# A minibinder against a Dyadobacter dehydratase

The surface that this binder covers on 3-hydroxyacyl-ACP dehydratase from Dyadobacter runs from a loop bearing a phenylalanine and a proline, across a helix, to the edge of a β-sheet. It offers nonpolar side chains, lysines and exposed backbone groups. All structures and binding outcomes here are computed, and none has been measured.

Target sequence: MLENDLYNIQNIAPTAEGVISEILINASHRIFQGHFPGSPVTPGVVQIGFVKAVLQRQLNRNVTLKQIRTCKFLEVLDPNKTPVINIQLKYKESESLDVVASGDFGGVTFFKMQATYL

Starting binder, 66 residues: DIEVYYLINPKEFEENTKGVDRPIVYFLAREGNKIYLVQVTLVKKDGKWKIKDIEVFLYDEEDENQ

Co-folded model of the target and the binder:
């Protein structure tokens, strides 16, 4: 969503089942002034955007979100406390692109998602 | 037909907006082949959250037959 403004992909590396990517969040970004004043929280839509950005980089093409099958936000992602999040991503491409993703750091899982892209 | 993806934990919202003026929340709404980003500015009136402003942006769209 706000790649290279709110966050940056630092690297993408292969895993046994897919890829893992390191995302650096700009905790000084203006979005945190409104979400929420005095208590920065990374919006869920931004975290979903990490998945899209990593997926597009990995596949070297644009993808379009078709449907979110499940998405759970398990812990608050405070960009000052956790400015780095790792995106674990597994995908299967056929007529559509089926994706299973999570965002984790330091043994904490912040979100899990299952979605389809085109 | 509109499907809404609520991306906010109510307990976390409550805890992070105590005494807060005009918090902004975000969610996604799917209508057909389009997904919209909905940005909502809230204001508290008489102990209840009310919508002050809504902005809607195209987030994703299934590609067109061009």
């Amino acid at each position: 969503m706000l790649e290279n403004d709110l966050y940056n992909i630092q690297n993408i590396a292969p895993t046994a089942e897919g890829v893992i990517s390191e995302i650096l969040i700009n905790a000084s970004h203006r979005i945190f002034q409104g979400h929420f004043p005095g208590s920065p929280v990374t919006p869920g839509v931004v975290q979903i955007g990490f998945v899209k950005a990593v997926l597009q980089r990995q596949l070297n093409r644009n993808v379009t979100l078709k449907q979110i099958r499940t998405c759970k936000f398990l812990e608050v992602l405070d960009p000052n406390k956790t400015p780095v999040i790792n995106i674990q991503l597994k995908y299967k491409e056929s007529e559509s692109l089926d994706v299973v993703a999570s965002g984790d750091f330091g043994g904490v899982t912040f979100f899990k998602m299952q979605a389809t892209y085109l | 037909d509109i499907e809404v993806y609520y991306l906010i934990n109510p307990k976390e919202f409550e805890e992070n907006t105590k005494g807060v003026d005009r918090p902004i929340v975000y969610f996604l709404a799917r209508e057909g082949n389009k997904i919209y980003l909905v940005q909502v500015t809230l204001v508290k009136k008489d102990g209840k959250w009310k919508i002050k402003d809504i902005e809607v942006f195209l987030y994703d769209e299934e590609d067109e037959n061009q």

At the start, the binder's first helix and second strand gather around target Phe36. Binder Leu7, Tyr26, Leu28 and Leu37 meet Val45 on the target helix, while binder Tyr5, Ile35 and Asp60 line the target strand from Thr64 to Ile68. Each trial makes one edit to the incumbent, the best design so far.

## Around the target's phenylalanine loop

Trial 1 makes V20I in a binder loop, where Val20 rests against target Pro37. The V20I mutant is predicted to bind far less avidly than the incumbent. No reliable placement of the binder emerges. Isoleucine is only one carbon larger, so the fit beside the proline may leave little spare room.

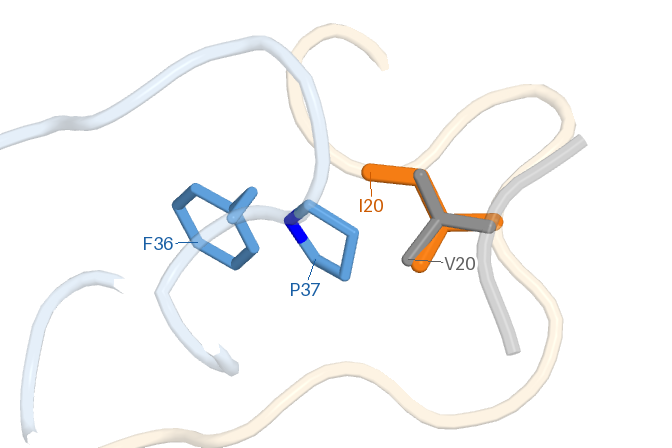
V20I beside target Phe36 and Pro37, with the old side chain in gray, the new one in orange and target residues in blue. Dashes in these pictures mark polar contacts in a single prediction; some don't hold up in repeat predictions, and the text doesn't count them.

Trial 2, V20L, puts leucine at the same contact with target Pro37. From what the model says, it likely diminishes binding sharply, and the complex is again uncertain. Isoleucine and leucine branch differently, which suggests that their shared extra bulk is the trouble.

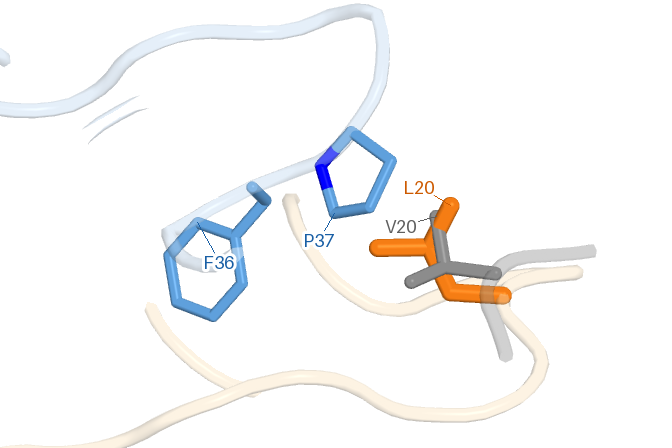
V20L beside target Phe36 and Pro37.

Trial 3 makes V25T in the binder's second strand, where Val25 lies against target Phe36. With this edit, the complex is expected to form much less readily. Its geometry is unresolved. Threonine keeps valine's shape but swaps a methyl for a hydroxyl, which is probably costly to bury against a phenyl ring.

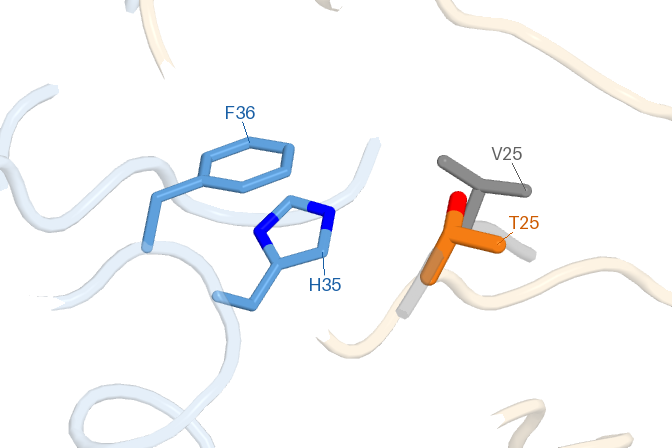
V25T near target His35 and Phe36.

## Along the edge of the target sheet

Trial 4 makes R30K, also in the second strand, where Arg30 only grazes target Lys66 and Gln67. For the R30K variant, predicted binding is far worse. The model finds no convincing way to dock it. The positive charge is retained, and such faint contacts do not explain the loss.

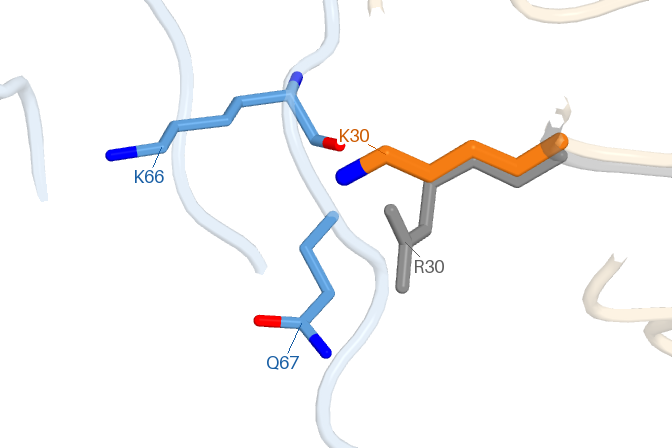
R30K overlaid on the earlier pose, near target Lys66 and Gln67.

Trial 5 makes I35Y in the binder's third strand, where Ile35 touches target Leu65. Applied to the incumbent, I35Y is about neutral for predicted binding and is not kept. The tyrosine reaches target Leu65, Gln67 and Ile68 and hydrogen-bonds to the Ile68 backbone. The binder shifts, bringing its Tyr5 to target Cys71, while its Leu7, Asn16 and Leu37 lose touch with target Ile48, Val41 and Met1, respectively. The gains and losses plausibly cancel.

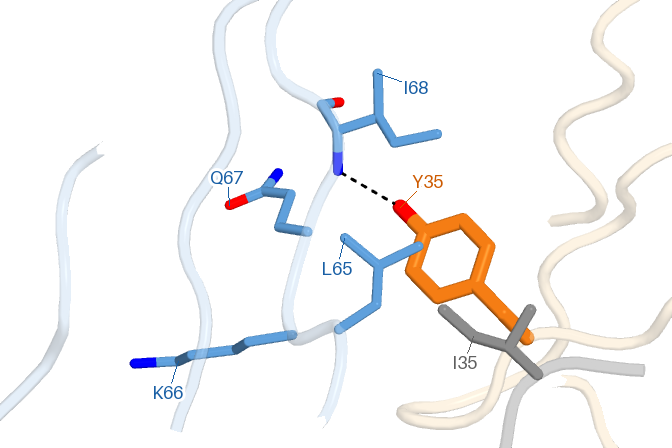
I35Y along target Leu65 to Ile68.

Trial 6 makes D60Y in the binder's fourth strand. Asp60 forms a salt bridge with target Lys52, touches target Thr64 and hydrogen-bonds to the backbone of target Leu65. By prediction, the mutant should bind much less avidly than the incumbent. It has no dependable bound arrangement, probably because a bulky neutral ring cannot replace a small carboxylate that pairs with both a charge and a backbone.

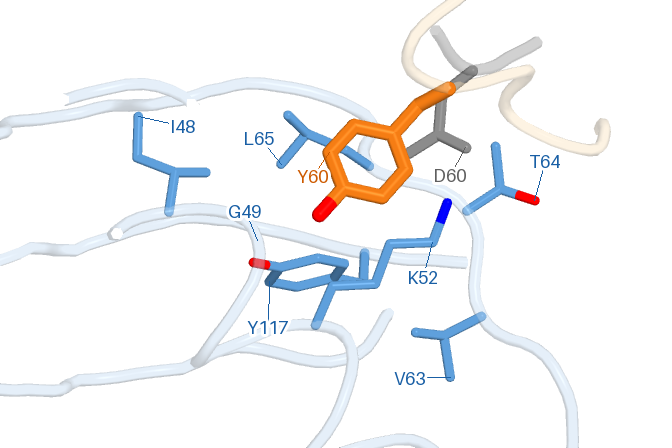
D60Y overlaid on the earlier pose, among target residues including Lys52, Thr64 and Leu65.

Trial 7 makes E3S in the binder's first strand, where Glu3 brushes target Gln67. The model indicates that E3S likely weakens binding greatly, and it cannot place the binder with confidence. Serine may be too short to reach the glutamine, though so light a contact is a thin explanation.

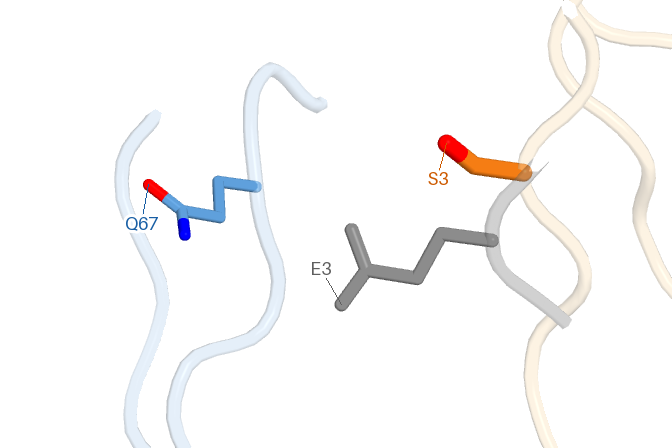
E3S near target Gln67.

Trial 8 makes E61L in the fourth strand, where binder Glu61 has marginal contact with target Thr64. If the binder undergoes E61L, its complex is predicted to form far less readily. No clear binding mode remains. The edit removes a charge and adds nonpolar surface, but the contacts do not account for the result.

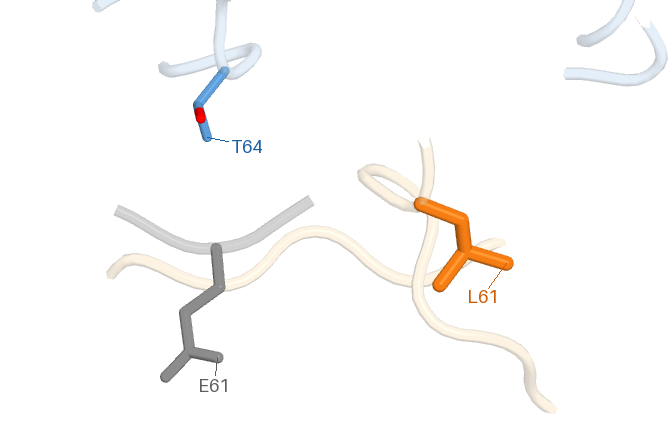
E61L overlaid on the earlier pose, beside target Thr64.

## The target helix and its neighboring loops

Trial 9 makes L28S in the binder's second strand, where Leu28 sits against target Val45. For this variant, the interface is computed to bind far worse, with no trustworthy structure for the complex. A small polar serine probably leaves a gap where leucine shields the valine from water.

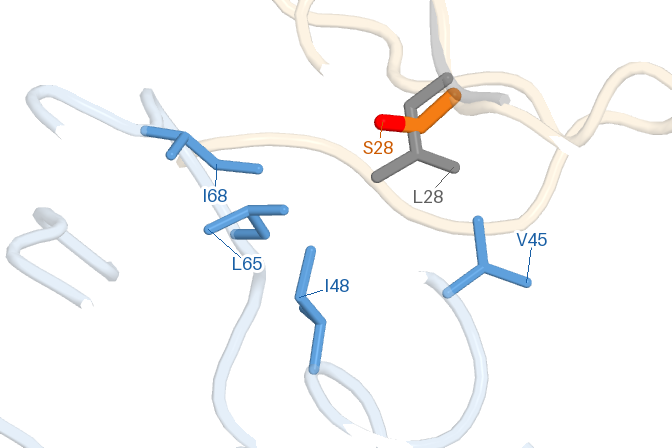
L28S overlaid on the earlier pose, with target Val45, Ile48, Leu65 and Ile68.

Trial 10 makes N16Y in the binder's first helix. Asn16 touches target Phe36, Ser39 and Val41 and hydrogen-bonds to the serine. Applied to the incumbent, N16Y favors predicted binding, and the variant becomes the new incumbent. Tyr16 gives up the hydrogen bond and lies against target Phe36, Val41 and Val76, while binder Leu37 loses contact with target Met1. A broad aromatic ring likely suits this nonpolar cluster better than a small amide does.

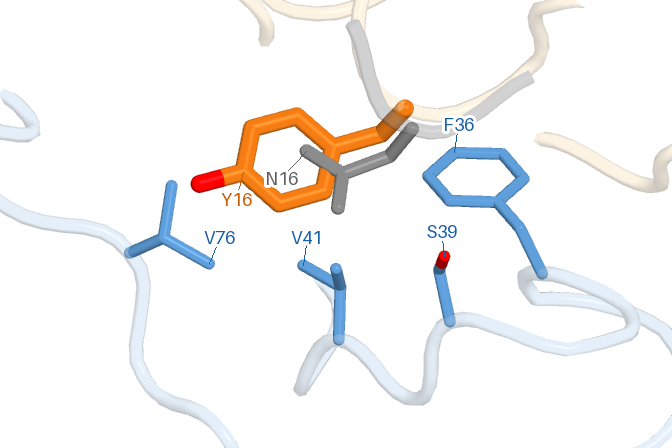
N16Y among target Phe36, Ser39, Val41 and Val76.

Trial 11 makes L37M in the design now carrying Tyr16. Binder Leu37, on the third strand, contacts target Val45. The mutant is expected to bind less avidly than the incumbent. Methionine still meets Val45, and binder Ile8 gains contact with target Phe36, so the contacts alone do not explain the decline. The more flexible side chain may cost more to hold in place.

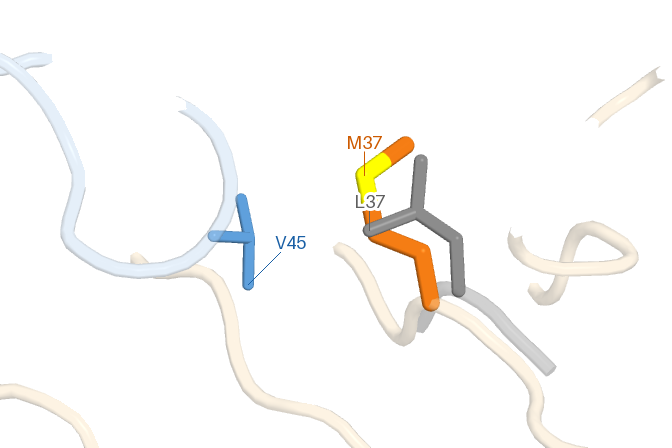
L37M beside target Val45.

Trial 12 makes L7K in a binder loop, where Leu7 nestles among target Gly44, Val45, Ile48, Cys71 and Phe73. According to the model, L7K likely diminishes binding severely. The binder's position becomes uncertain. Lysine would presumably bury a charge in a nonpolar pocket with no acidic partner.

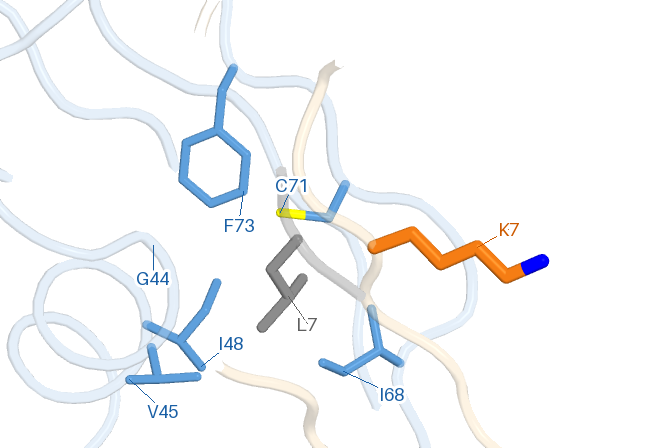
L7K overlaid on the earlier pose, among target residues including Val45, Ile48 and Phe73.

## Beside the binder's fourth strand

Trial 13 makes E62F in the loop after the fourth strand. In the incumbent, binder Glu62 only skims target Thr64. With E62F, the complex is predicted to form more readily, and the edit is carried forward alongside N16Y. Phe62 settles against target Lys66 and Leu118, and binder Ile35 also gains contact with that lysine. The ring probably covers the leucine and the hydrocarbon stem of the lysine, a reminder that charged residues offer nonpolar surface too.

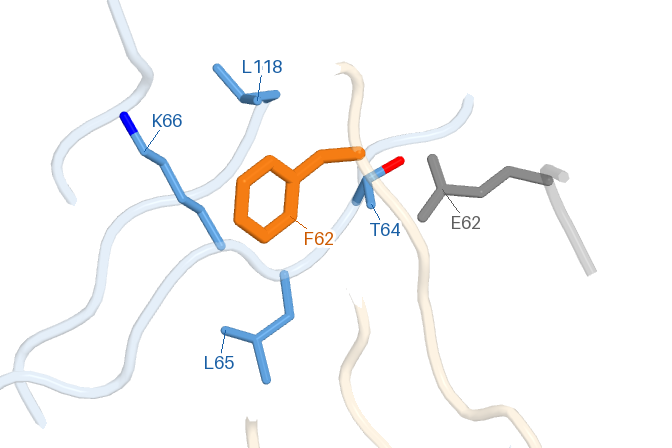
E62F with the old binder overlaid on the new pose, near target Thr64, Leu65, Lys66 and Leu118.

Trial 14, D60F, replaces the binder aspartate that links target Lys52, Thr64 and the Leu65 backbone. For the D60F variant, modelled binding is far worse, and no well-defined complex results. Phenylalanine, like tyrosine, adds bulk and removes the carboxylate, supporting the inference that this site needs a compact acid.

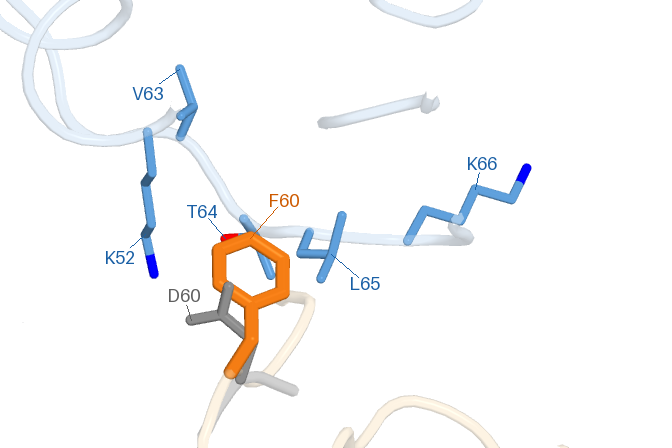
D60F overlaid on the earlier pose, with target Lys52 and Val63 to Lys66.

## Across the target's helix, sheet and loop

Trial 15, L28Y, changes the binder leucine that rests on target Val45. Applied to the incumbent, it strongly disfavors predicted binding. The tyrosine contacts target Val45 and Ile48 and hydrogen-bonds to the Val45 backbone, so lost contact is not the evident cause. Taken with L28S, this suggests a space suited to a medium-sized, wholly nonpolar side chain.

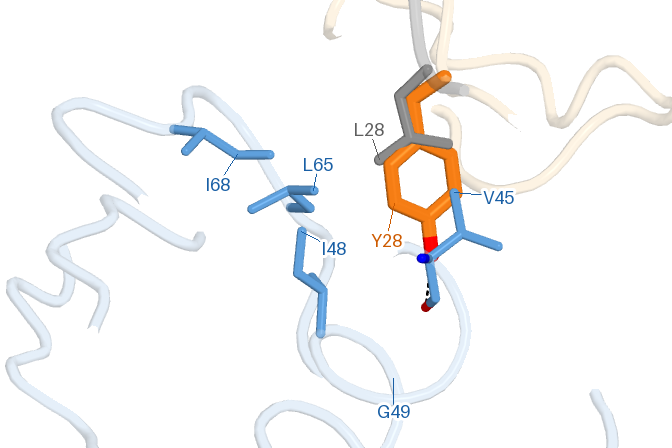
L28Y among target Val45, Ile48, Gly49, Leu65 and Ile68.

Trial 16 makes I35W, where binder Ile35 now touches target Leu65 and Lys66. In the prediction, the mutant binds less avidly than the incumbent. Tryptophan spreads along target Leu65 to Ile68 and hydrogen-bonds to the backbones of Leu65 and Lys66. However, binder Tyr5 and Asp60 lose their own bonds to the target backbone, and binder Phe62 trades target Lys66 for Leu2. As with I35Y, a large ring seems to gain contacts at the expense of other binder residues.

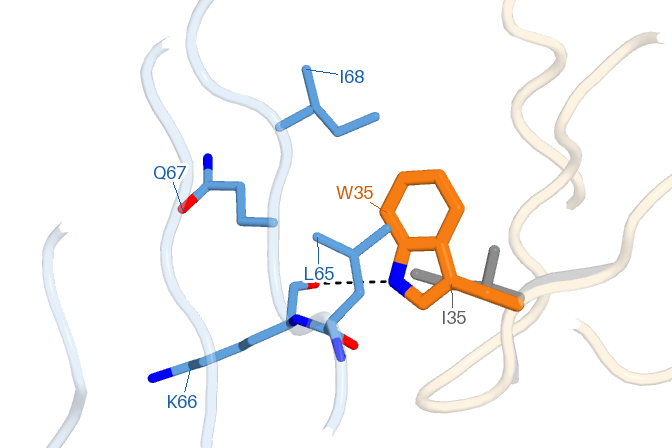
I35W along target Leu65 to Ile68.

Trial 17 makes T17P just after the binder's first helix, where Thr17 leans on target Phe36. If the binder undergoes T17P, the complex is expected to form far less readily. The model settles on no credible arrangement. Proline restricts the backbone and lacks an amide hydrogen, so it may distort the turn that helps cradle the phenylalanine.

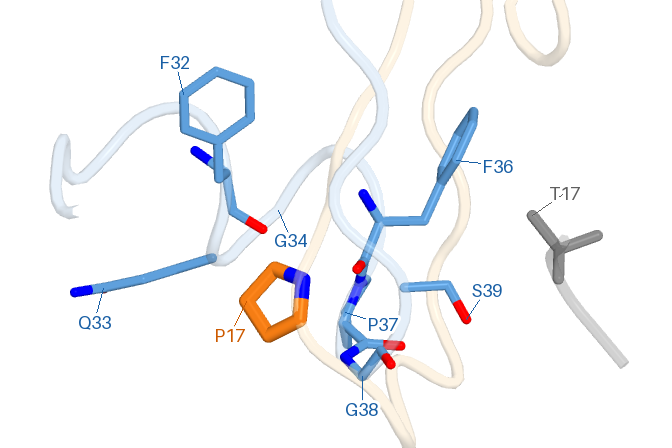
T17P overlaid on the earlier pose, beside target Phe32 to Ser39.

Trial 18 makes Y5M in the binder's first strand, where Tyr5 lies on target Ile68 and hydrogen-bonds to its backbone. From what the model says, Y5M likely reduces binding greatly. Methionine touches target Leu65 and Ile68, but the hydrogen bond is gone. Binder Leu7 loses target Gly44, Val45 and Ile48, while binder Tyr6 moves onto target Gly44, Val45 and Phe73. Tyr5 may therefore help keep Leu7 seated in its pocket.

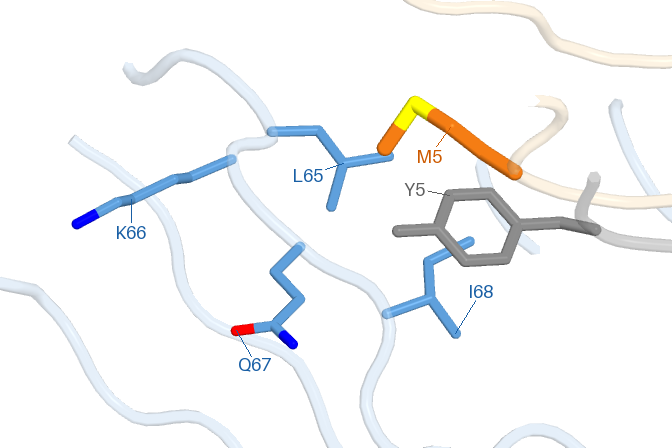
Y5M along target Leu65 to Ile68.

Trial 19, R30T, replaces the binder arginine at the fringe of target Lys66 and Gln67. For this variant, the interface is predicted to bind far worse. Thr30 makes no lasting target contact, and the binder shifts. Its Ile8 gains target Phe36 and its Tyr59 hydrogen-bonds to the backbone of target Gly49, but its Asp60 loses target Thr64 and the Leu65 backbone bond, and its Phe62 leaves target Lys66. Since lysine also fares poorly here, arginine may support the binder's own shape or alignment.

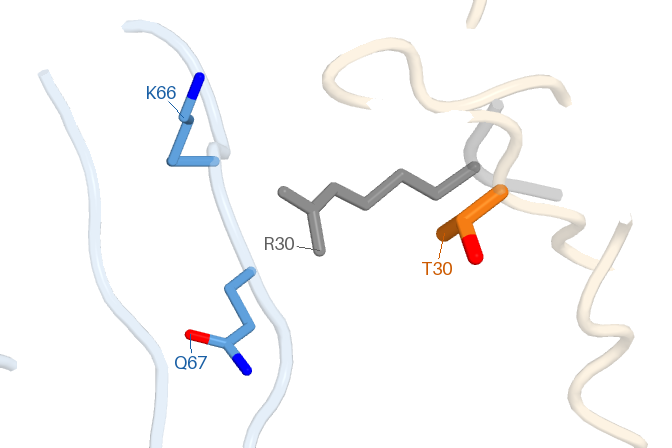
R30T near target Lys66 and Gln67.

## The whole interface

The best design carries N16Y/E62F. It is predicted to bind far better than the starting binder, and its interface is modelled with confidence.

Final sequence: DIEVYYLINPKEFEEYTKGVDRPIVYFLAREGNKIYLVQVTLVKKDGKWKIKDIEVFLYDEFDENQ

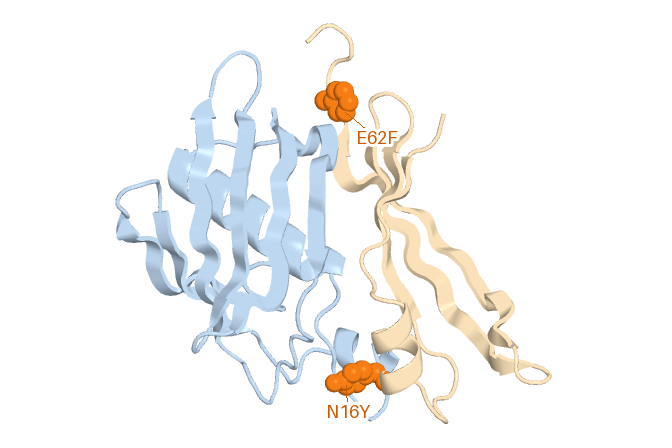
The final complex, with the target in pale blue, the binder in pale orange and the side chains changed by N16Y/E62F as orange spheres.

Around target Phe36 and Pro37, the predictions favor a close, largely nonpolar collar of binder Phe13, Thr17, Val20, Pro23 and Val25, with an aromatic Tyr16 extending to target Val41 and Val76. Binder Ile24 pairs its backbone with target Gly34. Over target Val45, they favor leucines at binder positions 7, 28 and 37, alongside Tyr26.

Along the target sheet, they favor binder Tyr5 for its hydrogen bond to the backbone of target Ile68, and binder Asp60 for its links to target Lys52 and Leu65. Isoleucine suffices at binder position 35, and a phenyl ring at 62 covers target Lys66 and Leu118.

The predictions argue against polar groups in the nonpolar contacts, extra bulk at binder positions 20 and 28, tryptophan at 35, rings at 60 and proline at 17. They also favor keeping binder Glu3, Arg30 and Glu61, whose light contact with the target does not make them safe to replace.